The binder covers a surface of the UPF0213 protein OK023_01060, from Pseudomonadota, that centres on a largely nonpolar strand bearing a histidine. Charged residues and a methionine border it on one side, and a helix leading into a proline-rich loop on the other. The binder is a nanobody (VHH), numbered sequentially along its chain. Every structure and outcome here comes from computation, and none from an assay.

Target sequence: MTDSSWYLYMLRLPSGALYTGITTDVMRRVRQHQAGKGAKALRGKGELVLAFHCQVGDRSTALKLEYQIKQLNKKQKERLVTAPPLSLEYLLPVAKND

Starting design: EVQLVESGGGVVQPGGSLRLSCAASGFISDRDIMYWYRQAAGIERELIASIGRKDSTVYADSVKGRFTISRDNSENTMYLQMNSLRAEDTGLYYCVKLETPRDDGPPYRQVWGQGTLVTVSS

Modelled complex:
């Protein structure tokens, strides 16, 4: 078992849209996307701006967070960029604040 | 409006070190995402480091292990410590901040400084 440190990140497209992803190396992944070698949805979209990054822990946590964030509407995603929370743990199914 | 002013650039020999500073006219907090870009003559600008929330730092492969981004919110200043400098690091270094939400602007705008020149030559 390898405990790689995973990041959740968001890219701003020239259209104004936000793309959410996870990776162990944010800058390398962004370069892949920019070169058209990453996500299909980002190919040919112009300059991508790194709008958010946060270390989130292991791969399982990152996958859960990615899923939860992709369920958010645009206003909710924009709030992560403009008023980022201290932690993303509140989005996890078992991370209740009791 | 936030303004960013870089300083600390200069001429240095290969293997040397420089520390760049980026002073902001407004408050900087650990909620802000900030960047260092560099641009060599005739080349598109390169994102080399970013500091995000709560000490999240990410680096381009070209600078990993040699450069360290940090910030001091009490001084409204971000830093780039550059060690083991190489000729390839020569260029104009820009401080950039993602714009905080305001009533009068789009939420995705980046604010750029004027840049500080770093020359690495023997």
């Amino acid at each position: 078992m390898t405990d790689s440190s995973w990041y959740l990140y968001m890219l701003r497209l020239p259209s104004g849209a936000l793309y959410t992803g996870i990776t162990t190396d944010v800058m390398r992944r962004v370069r892949q996307h920019q070169a058209g070698k990453g996500a299909k949805a980002l190919r040919g979209k112009g300059e991508l701006v790194l709008a958010f990054h946060c270390q989130v822990g292991d791969r399982s946590t990152a996958l859960k967070l990615e899923y939860q964030i992709k369920q958010l509407n645009k206003k909710q995603k924009e709030r992560l960029v403009t008023a980022p929370p201290l932690s993303l743990e509140y989005l996890l199914p078992v991370a209740k604040n009791d | 409006e936030v303004q960013l002013v870089e300083s600390g650039g200069g001429v240095v020999q290969p293997g040397g070190s420089l520390r760049l500073s980026c002073a902001a006219s407004g408050f900087i907090s650990d909620r802000d995402i900030m960047y260092w870009y560099r641009q060599a003559a005739g080349i598109e600008r390169e994102l080399i480091a970013s500091i995000g929330r709560k000490d999240s730092t990410v680096y381009a492969d070209s600078v990993k292990g040699r450069f360290t981004i940090s910030r001091d919110n009490s001084e409204n200043t971000m830093y780039l410590q550059m060690n083991s400098l190489r000729a390839e690091d020569t260029g104009l270094y820009y401080c950039v901040k993602l714009e905080t939400p305001r009533d009068d602007g789009p939420p995705y705008r980046q604010v750029w400084g004027q840049g500080t020149l770093v020359t690495v030559s023997s």

In the starting design, binder residues I33, Y35 and L98 meet the strand at target L50 and A51, while binder S50 and S56 hydrogen-bond to target H53. Binder R53 lies along target P84, P85 and L86, and framework residues form salt bridges at the margin. This design is the first lead, and each variant is made from and compared with the current lead.

## Design 1: K54->G

Binder K54, in CDR2, only grazes target L86. As far as binding the target goes, K54->G is predicted to be about neutral. G54 makes no lasting contact, a hydrogen bond from binder R53 moves from the backbone of target L86 to that of target P84, and binder P107 meets target R12. The lysine appears to contribute little, and the lead is unchanged.

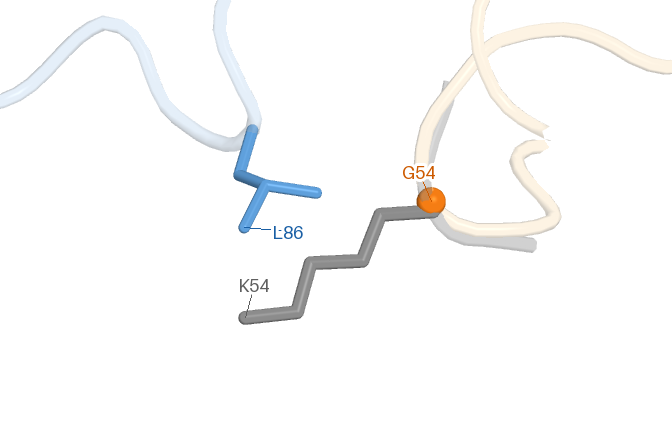
K54->G beside target L86, with the old side chain in gray, the new residue in orange and the target in blue. Here and below, any dashes link polar atoms that lie close in one sampled model; the text follows the consensus of the predictions, so the two can differ.

## Design 2: Q110->V

Binder Q110, in CDR3, sits just within reach of target V49. Following Q110->V, the target is expected to be bound far worse than by the current lead. The variant has no reliably modelled complex and is set aside. Valine branches close to the backbone and may disturb the base of CDR3 without reaching the target.

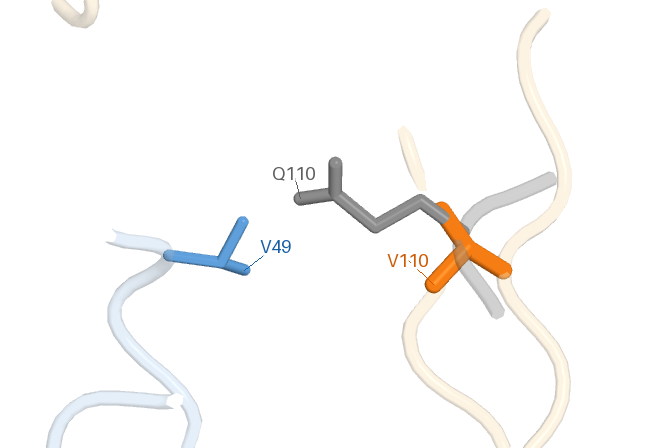
Q110->V near target V49, with the variant laid onto the earlier design's pose.

## Design 3: Q110->L

The same binder glutamine, with its marginal contact to target V49, now becomes leucine. Of the current lead and the Q110->L variant, the better predicted binder is the variant. L110 packs against target V49, as binder Y108 now does too, and binder R53 gains a hydrogen bond to the backbone of target P84. Leucine is longer than valine and branches farther out, which probably lets it reach this nonpolar spot without strain. The variant becomes the current lead.

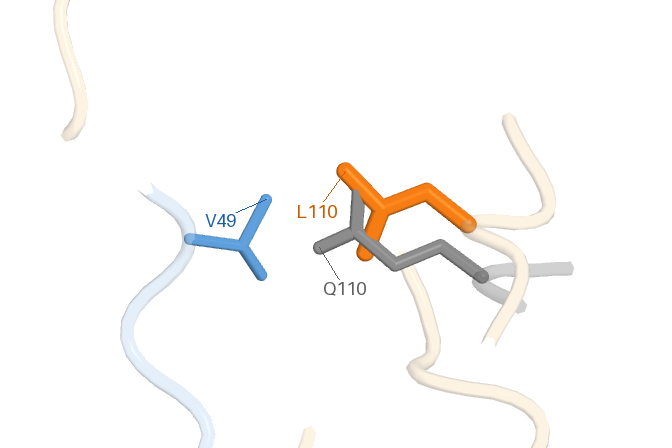
Q110->L beside target V49.

## Design 4: S50->T

Binder S50, in CDR2, rests against target H53 and hydrogen-bonds to it. There is reason to expect that S50->T makes binding much weaker. No dependable pose emerges, and serine is retained. Threonine keeps the hydroxyl, so the likely difficulty is a lack of room for its extra methyl group.

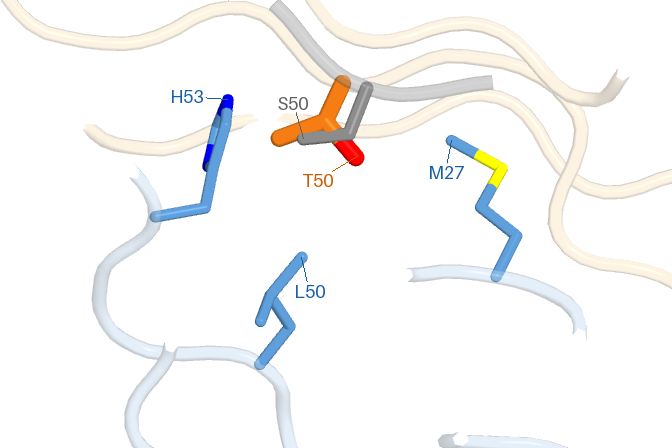
S50->T among target M27, L50 and H53.

## Design 5: S56->H

Binder S56, also in CDR2, likewise touches target H53 and hydrogen-bonds to it. For predicted binding, S56->H is strongly detrimental. The variant cannot be placed on the target with confidence and is dropped. An imidazole ring is probably too large to reproduce the short-range hydrogen bond of serine.

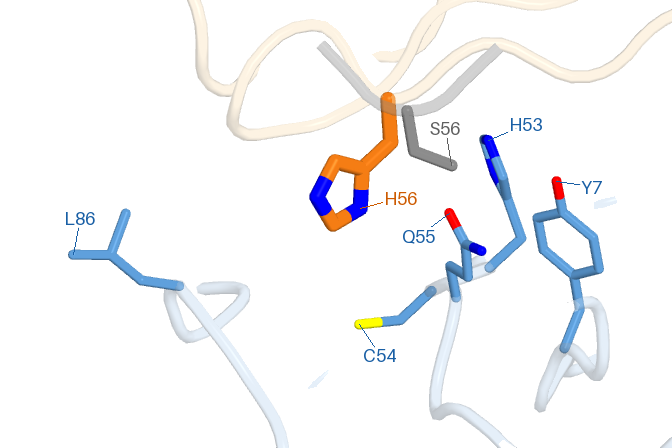
S56->H with target Y7, H53, C54, Q55 and L86.

## Design 6: I33->W and S50->T

Binder I33, in CDR1, lies against target L50, A51 and H53, and binder S50 bonds to that same histidine. Following I33->W and S50->T, the target is predicted to be bound far less well than by the current lead. The pose is uncertain, and neither substitution is kept. S50->T alone already causes a large loss, so the effect of the tryptophan cannot be separated out.

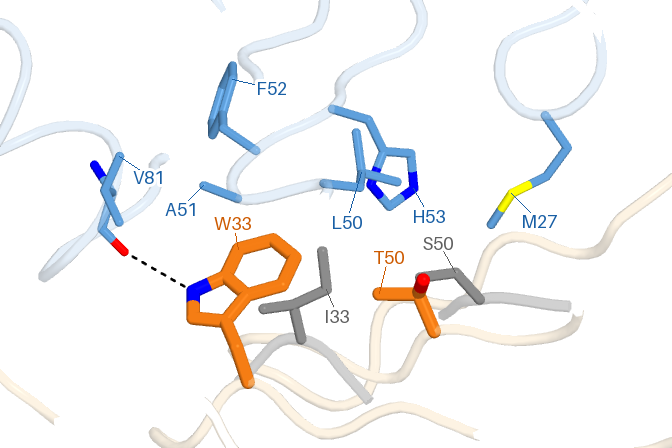
I33->W and S50->T with target M27, V81 and the strand from L50 to H53.

## Design 7: T100->N

Binder T100, in CDR3, contacts target T82. Between the current lead and the T100->N variant, the better modelled binder is the variant. N100 keeps that contact and adds a hydrogen bond to target R12. Binder P101 also settles against target R12, while binder K54 leaves target L86. The asparagine amide can accept a hydrogen bond from arginine, which plausibly explains the gain. The current lead now carries Q110->L and T100->N.

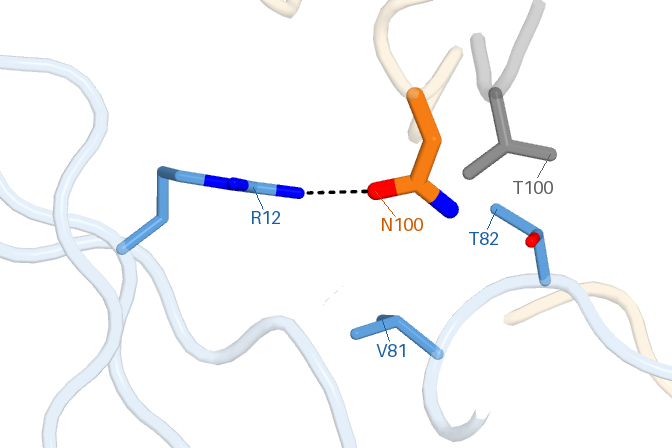
T100->N with target R12, V81 and T82.

## Design 8: L98->I

Binder L98, in CDR3, covers target A51. The L98->I substitution is expected to weaken binding greatly. I98 still covers target A51, and binder I33 gains a contact with target F52, so the contacts do not explain the loss. The position may be sensitive to side-chain shape, and leucine stays.

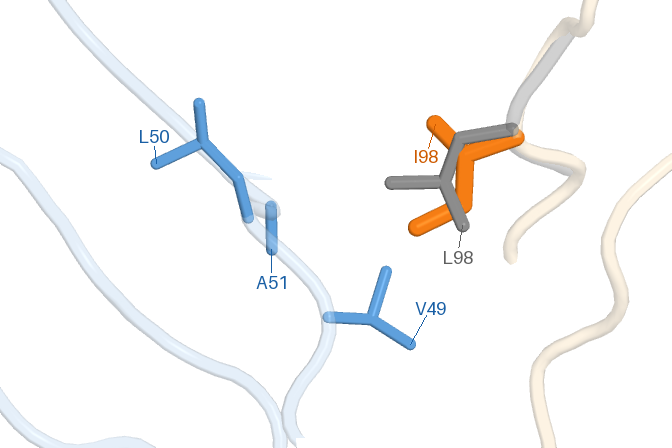
L98->I with target V49, L50 and A51.

## Design 9: Y59->I

Binder Y59, in CDR2, brushes target D25 and M27. In terms of computed binding, Y59->I is roughly neutral. I59 keeps a faint contact with target M27. Binder R53, A60 and P101 gain contacts with target L86, M27 and T82 respectively, while binder I33 loses target L50 and H53, and binder R53 loses target F52. These shifts may offset one another, and the current lead stands.

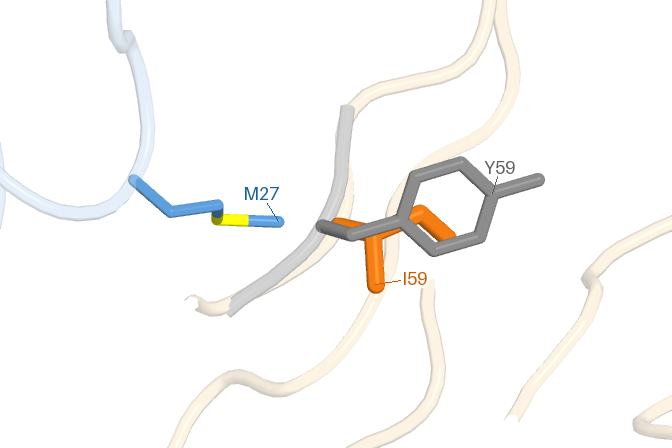
Y59->I near target M27.

## Design 10: S50->F

Phenylalanine replaces binder S50, a hydrogen-bond partner of target H53. Following S50->F, the target is expected to be bound much more poorly than by the current lead. No trustworthy complex results, and the substitution is discarded. The ring removes the hydroxyl and adds bulk, and together with the threonine result this suggests a tightly confined site.

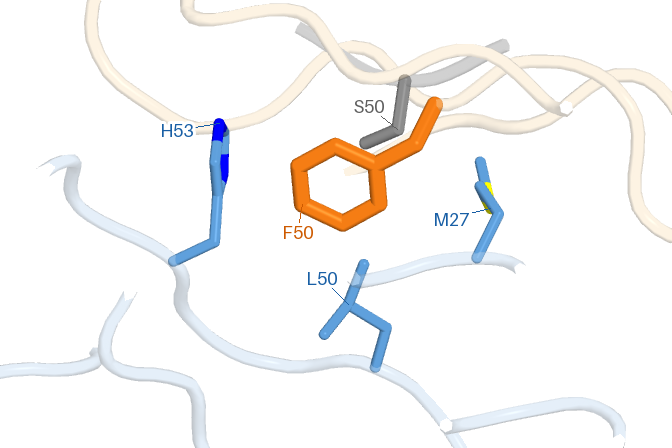
S50->F among target M27, L50 and H53.

## Design 11: L98->V

Binder L98, which sits on target A51, is shortened to valine. Of the current lead and the L98->V variant, the better predicted binder is the lead, by a wide margin. The variant's placement is unresolved, and leucine is kept. Valine and isoleucine both branch at the beta carbon, a shape this position seems to tolerate poorly.

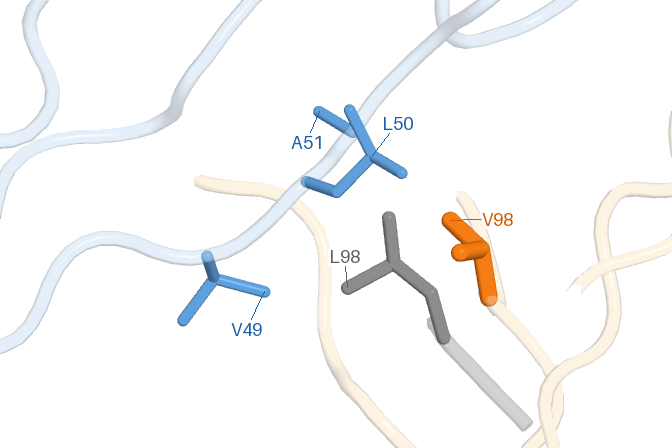
L98->V with target V49, L50 and A51.

## Design 12: Y35->W and N100->Q

Binder Y35, in CDR1, touches target L50 and hydrogen-bonds to its backbone, while binder N100 engages target R12 and T82. There is reason to expect that Y35->W with N100->Q makes binding far weaker. The pair yields no reliable pose and is not carried forward. Tryptophan lacks the tyrosine hydroxyl and glutamine moves the amide outward, so either could break a hydrogen bond, but their effects are not separated.

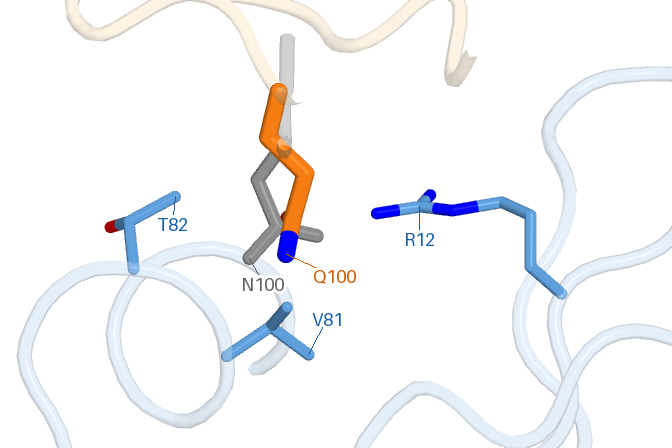
N100->Q with target R12, V81 and T82.

## Design 13: Y108->L

Binder Y108, in CDR3, lies against target R12 and V49. As far as modelled binding goes, Y108->L is highly detrimental. Without a credible pose, there are no contacts to explain the result. A branched side chain may fit awkwardly here or alter the conformation of CDR3. The current lead keeps its tyrosine.

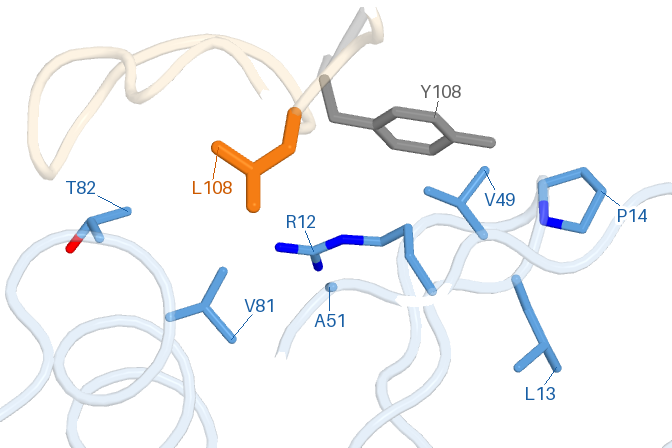
Y108->L with target residues including R12, P14, V49 and T82.

## Design 14: Y108->G

Glycine removes the binder Y108 side chain that contacts target R12 and V49. Following Y108->G, the target is predicted to be bound about as well as by the current lead. G108 has no persistent contact, but binder P107 moves against target R12. Binder R53 trades target F52 and the backbone of target A83 for target L86, and binder I33 loses target L50. The ring thus seems dispensable, perhaps because glycine lets the loop adjust in a way leucine does not. The lead is unchanged.

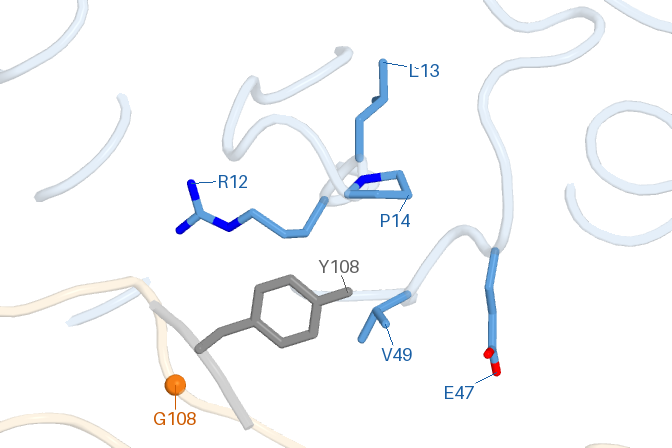
Y108->G with target R12, L13, P14, E47 and V49.

## Design 15: Y59->T and Y108->F

Binder Y59 skims target D25 and M27, and binder Y108 rests on target R12 and V49. Between the current lead and the variant with Y59->T and Y108->F, the better computed binder is the lead. F108 keeps both contacts, T59 skims target M27, and binder A60 gains a contact there. Binder S56 no longer packs against target H53, and binder R53 loses target F52 and its hydrogen bond to the backbone of target A83. These CDR2 losses may account for the decline, which cannot be assigned to either substitution. Neither is kept.

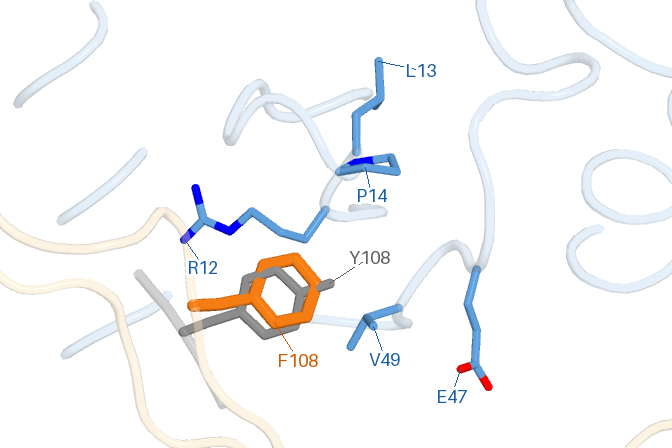
Y108->F with target R12, L13, P14, E47 and V49.

## Design 16: K54->G and P101->R

In the current lead, binder K54 contacts target P85, and binder P101, in CDR3, contacts target R12. There is reason to expect that K54->G with P101->R makes binding stronger. G54 only grazes target L86, and R101 finds no stable partner. Binder R53 gains target L86 but loses target F52 and A83, and binder I33 loses target H53, so the contacts offer no clear explanation. K54->G alone is neutral in the starting design, which hints at a role for P101->R or the combination, although the backgrounds differ. Both substitutions enter the current lead.

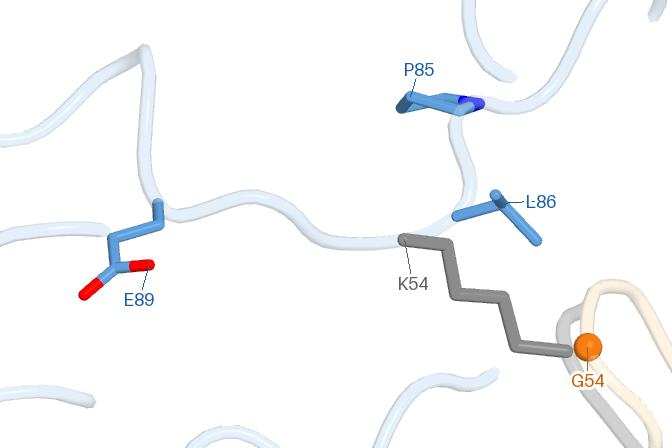
K54->G with target P85, L86 and E89.

## Design 17: G54->L

Binder G54 makes only glancing contact with target L86. For predicted binding, G54->L is detrimental. L54 packs against target L86, and binder I33 regains target H53, so lost contacts are not the explanation. A branched nonpolar side chain may suit the CDR2 turn less well than glycine or flexible lysine. Glycine is retained.

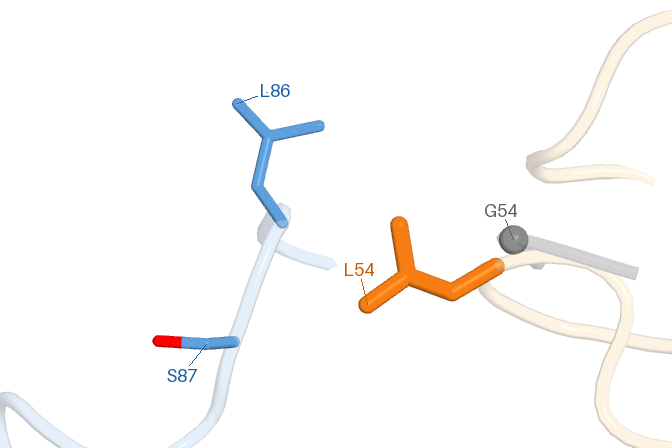
G54->L with target L86 and S87.

## The final design and the target's preferences

The best design overall is design 16, which carries K54->G, T100->N, P101->R and Q110->L. It is predicted to bind far better than the starting design, and its interface is modelled with confidence.

Final design: EVQLVESGGGVVQPGGSLRLSCAASGFISDRDIMYWYRQAAGIERELIASIGRGDSTVYADSVKGRFTISRDNSENTMYLQMNSLRAEDTGLYYCVKLENRRDDGPPYRLVWGQGTLVTVSS

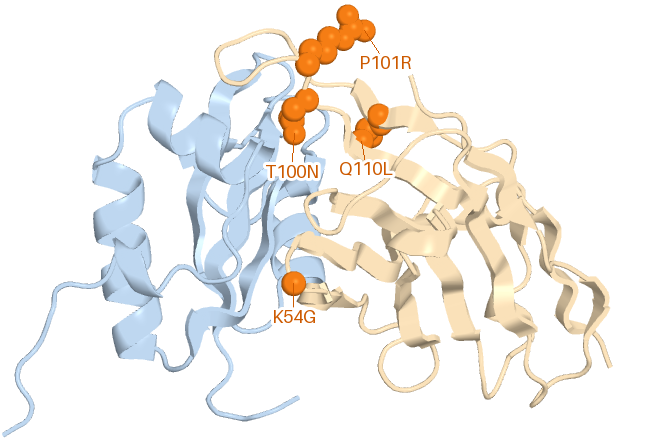
The whole final complex, with the target in pale blue, the binder in pale orange and the side chains that differ from the start as orange spheres.

The predictions favor a binder that covers the target's central strand with closely fitted nonpolar side chains: binder I33 over target L50 and A51, binder L98 on target A51, and binder L110 on target V49. They also favor compact polar groups, with binder S50 and S56 bonding to target H53 and binder N100 to target R12. Other contacts persist without being tested individually. Binder Y35 bonds to the backbone of target L50, binder R31 and R53 lie on the proline-rich loop, binder L47 and V58 meet target M27, and binder D61 and K64 pair with target R28 and D25 respectively.

On the binder, the predictions disfavor enlarging S50 or S56, placing beta-branched residues at 98 or valine at 110, and placing leucine at 54 or 108, both of which accept glycine. Added bulk or contact alone does not improve predicted binding to this surface, which appears to reward side chains of matching length and branching.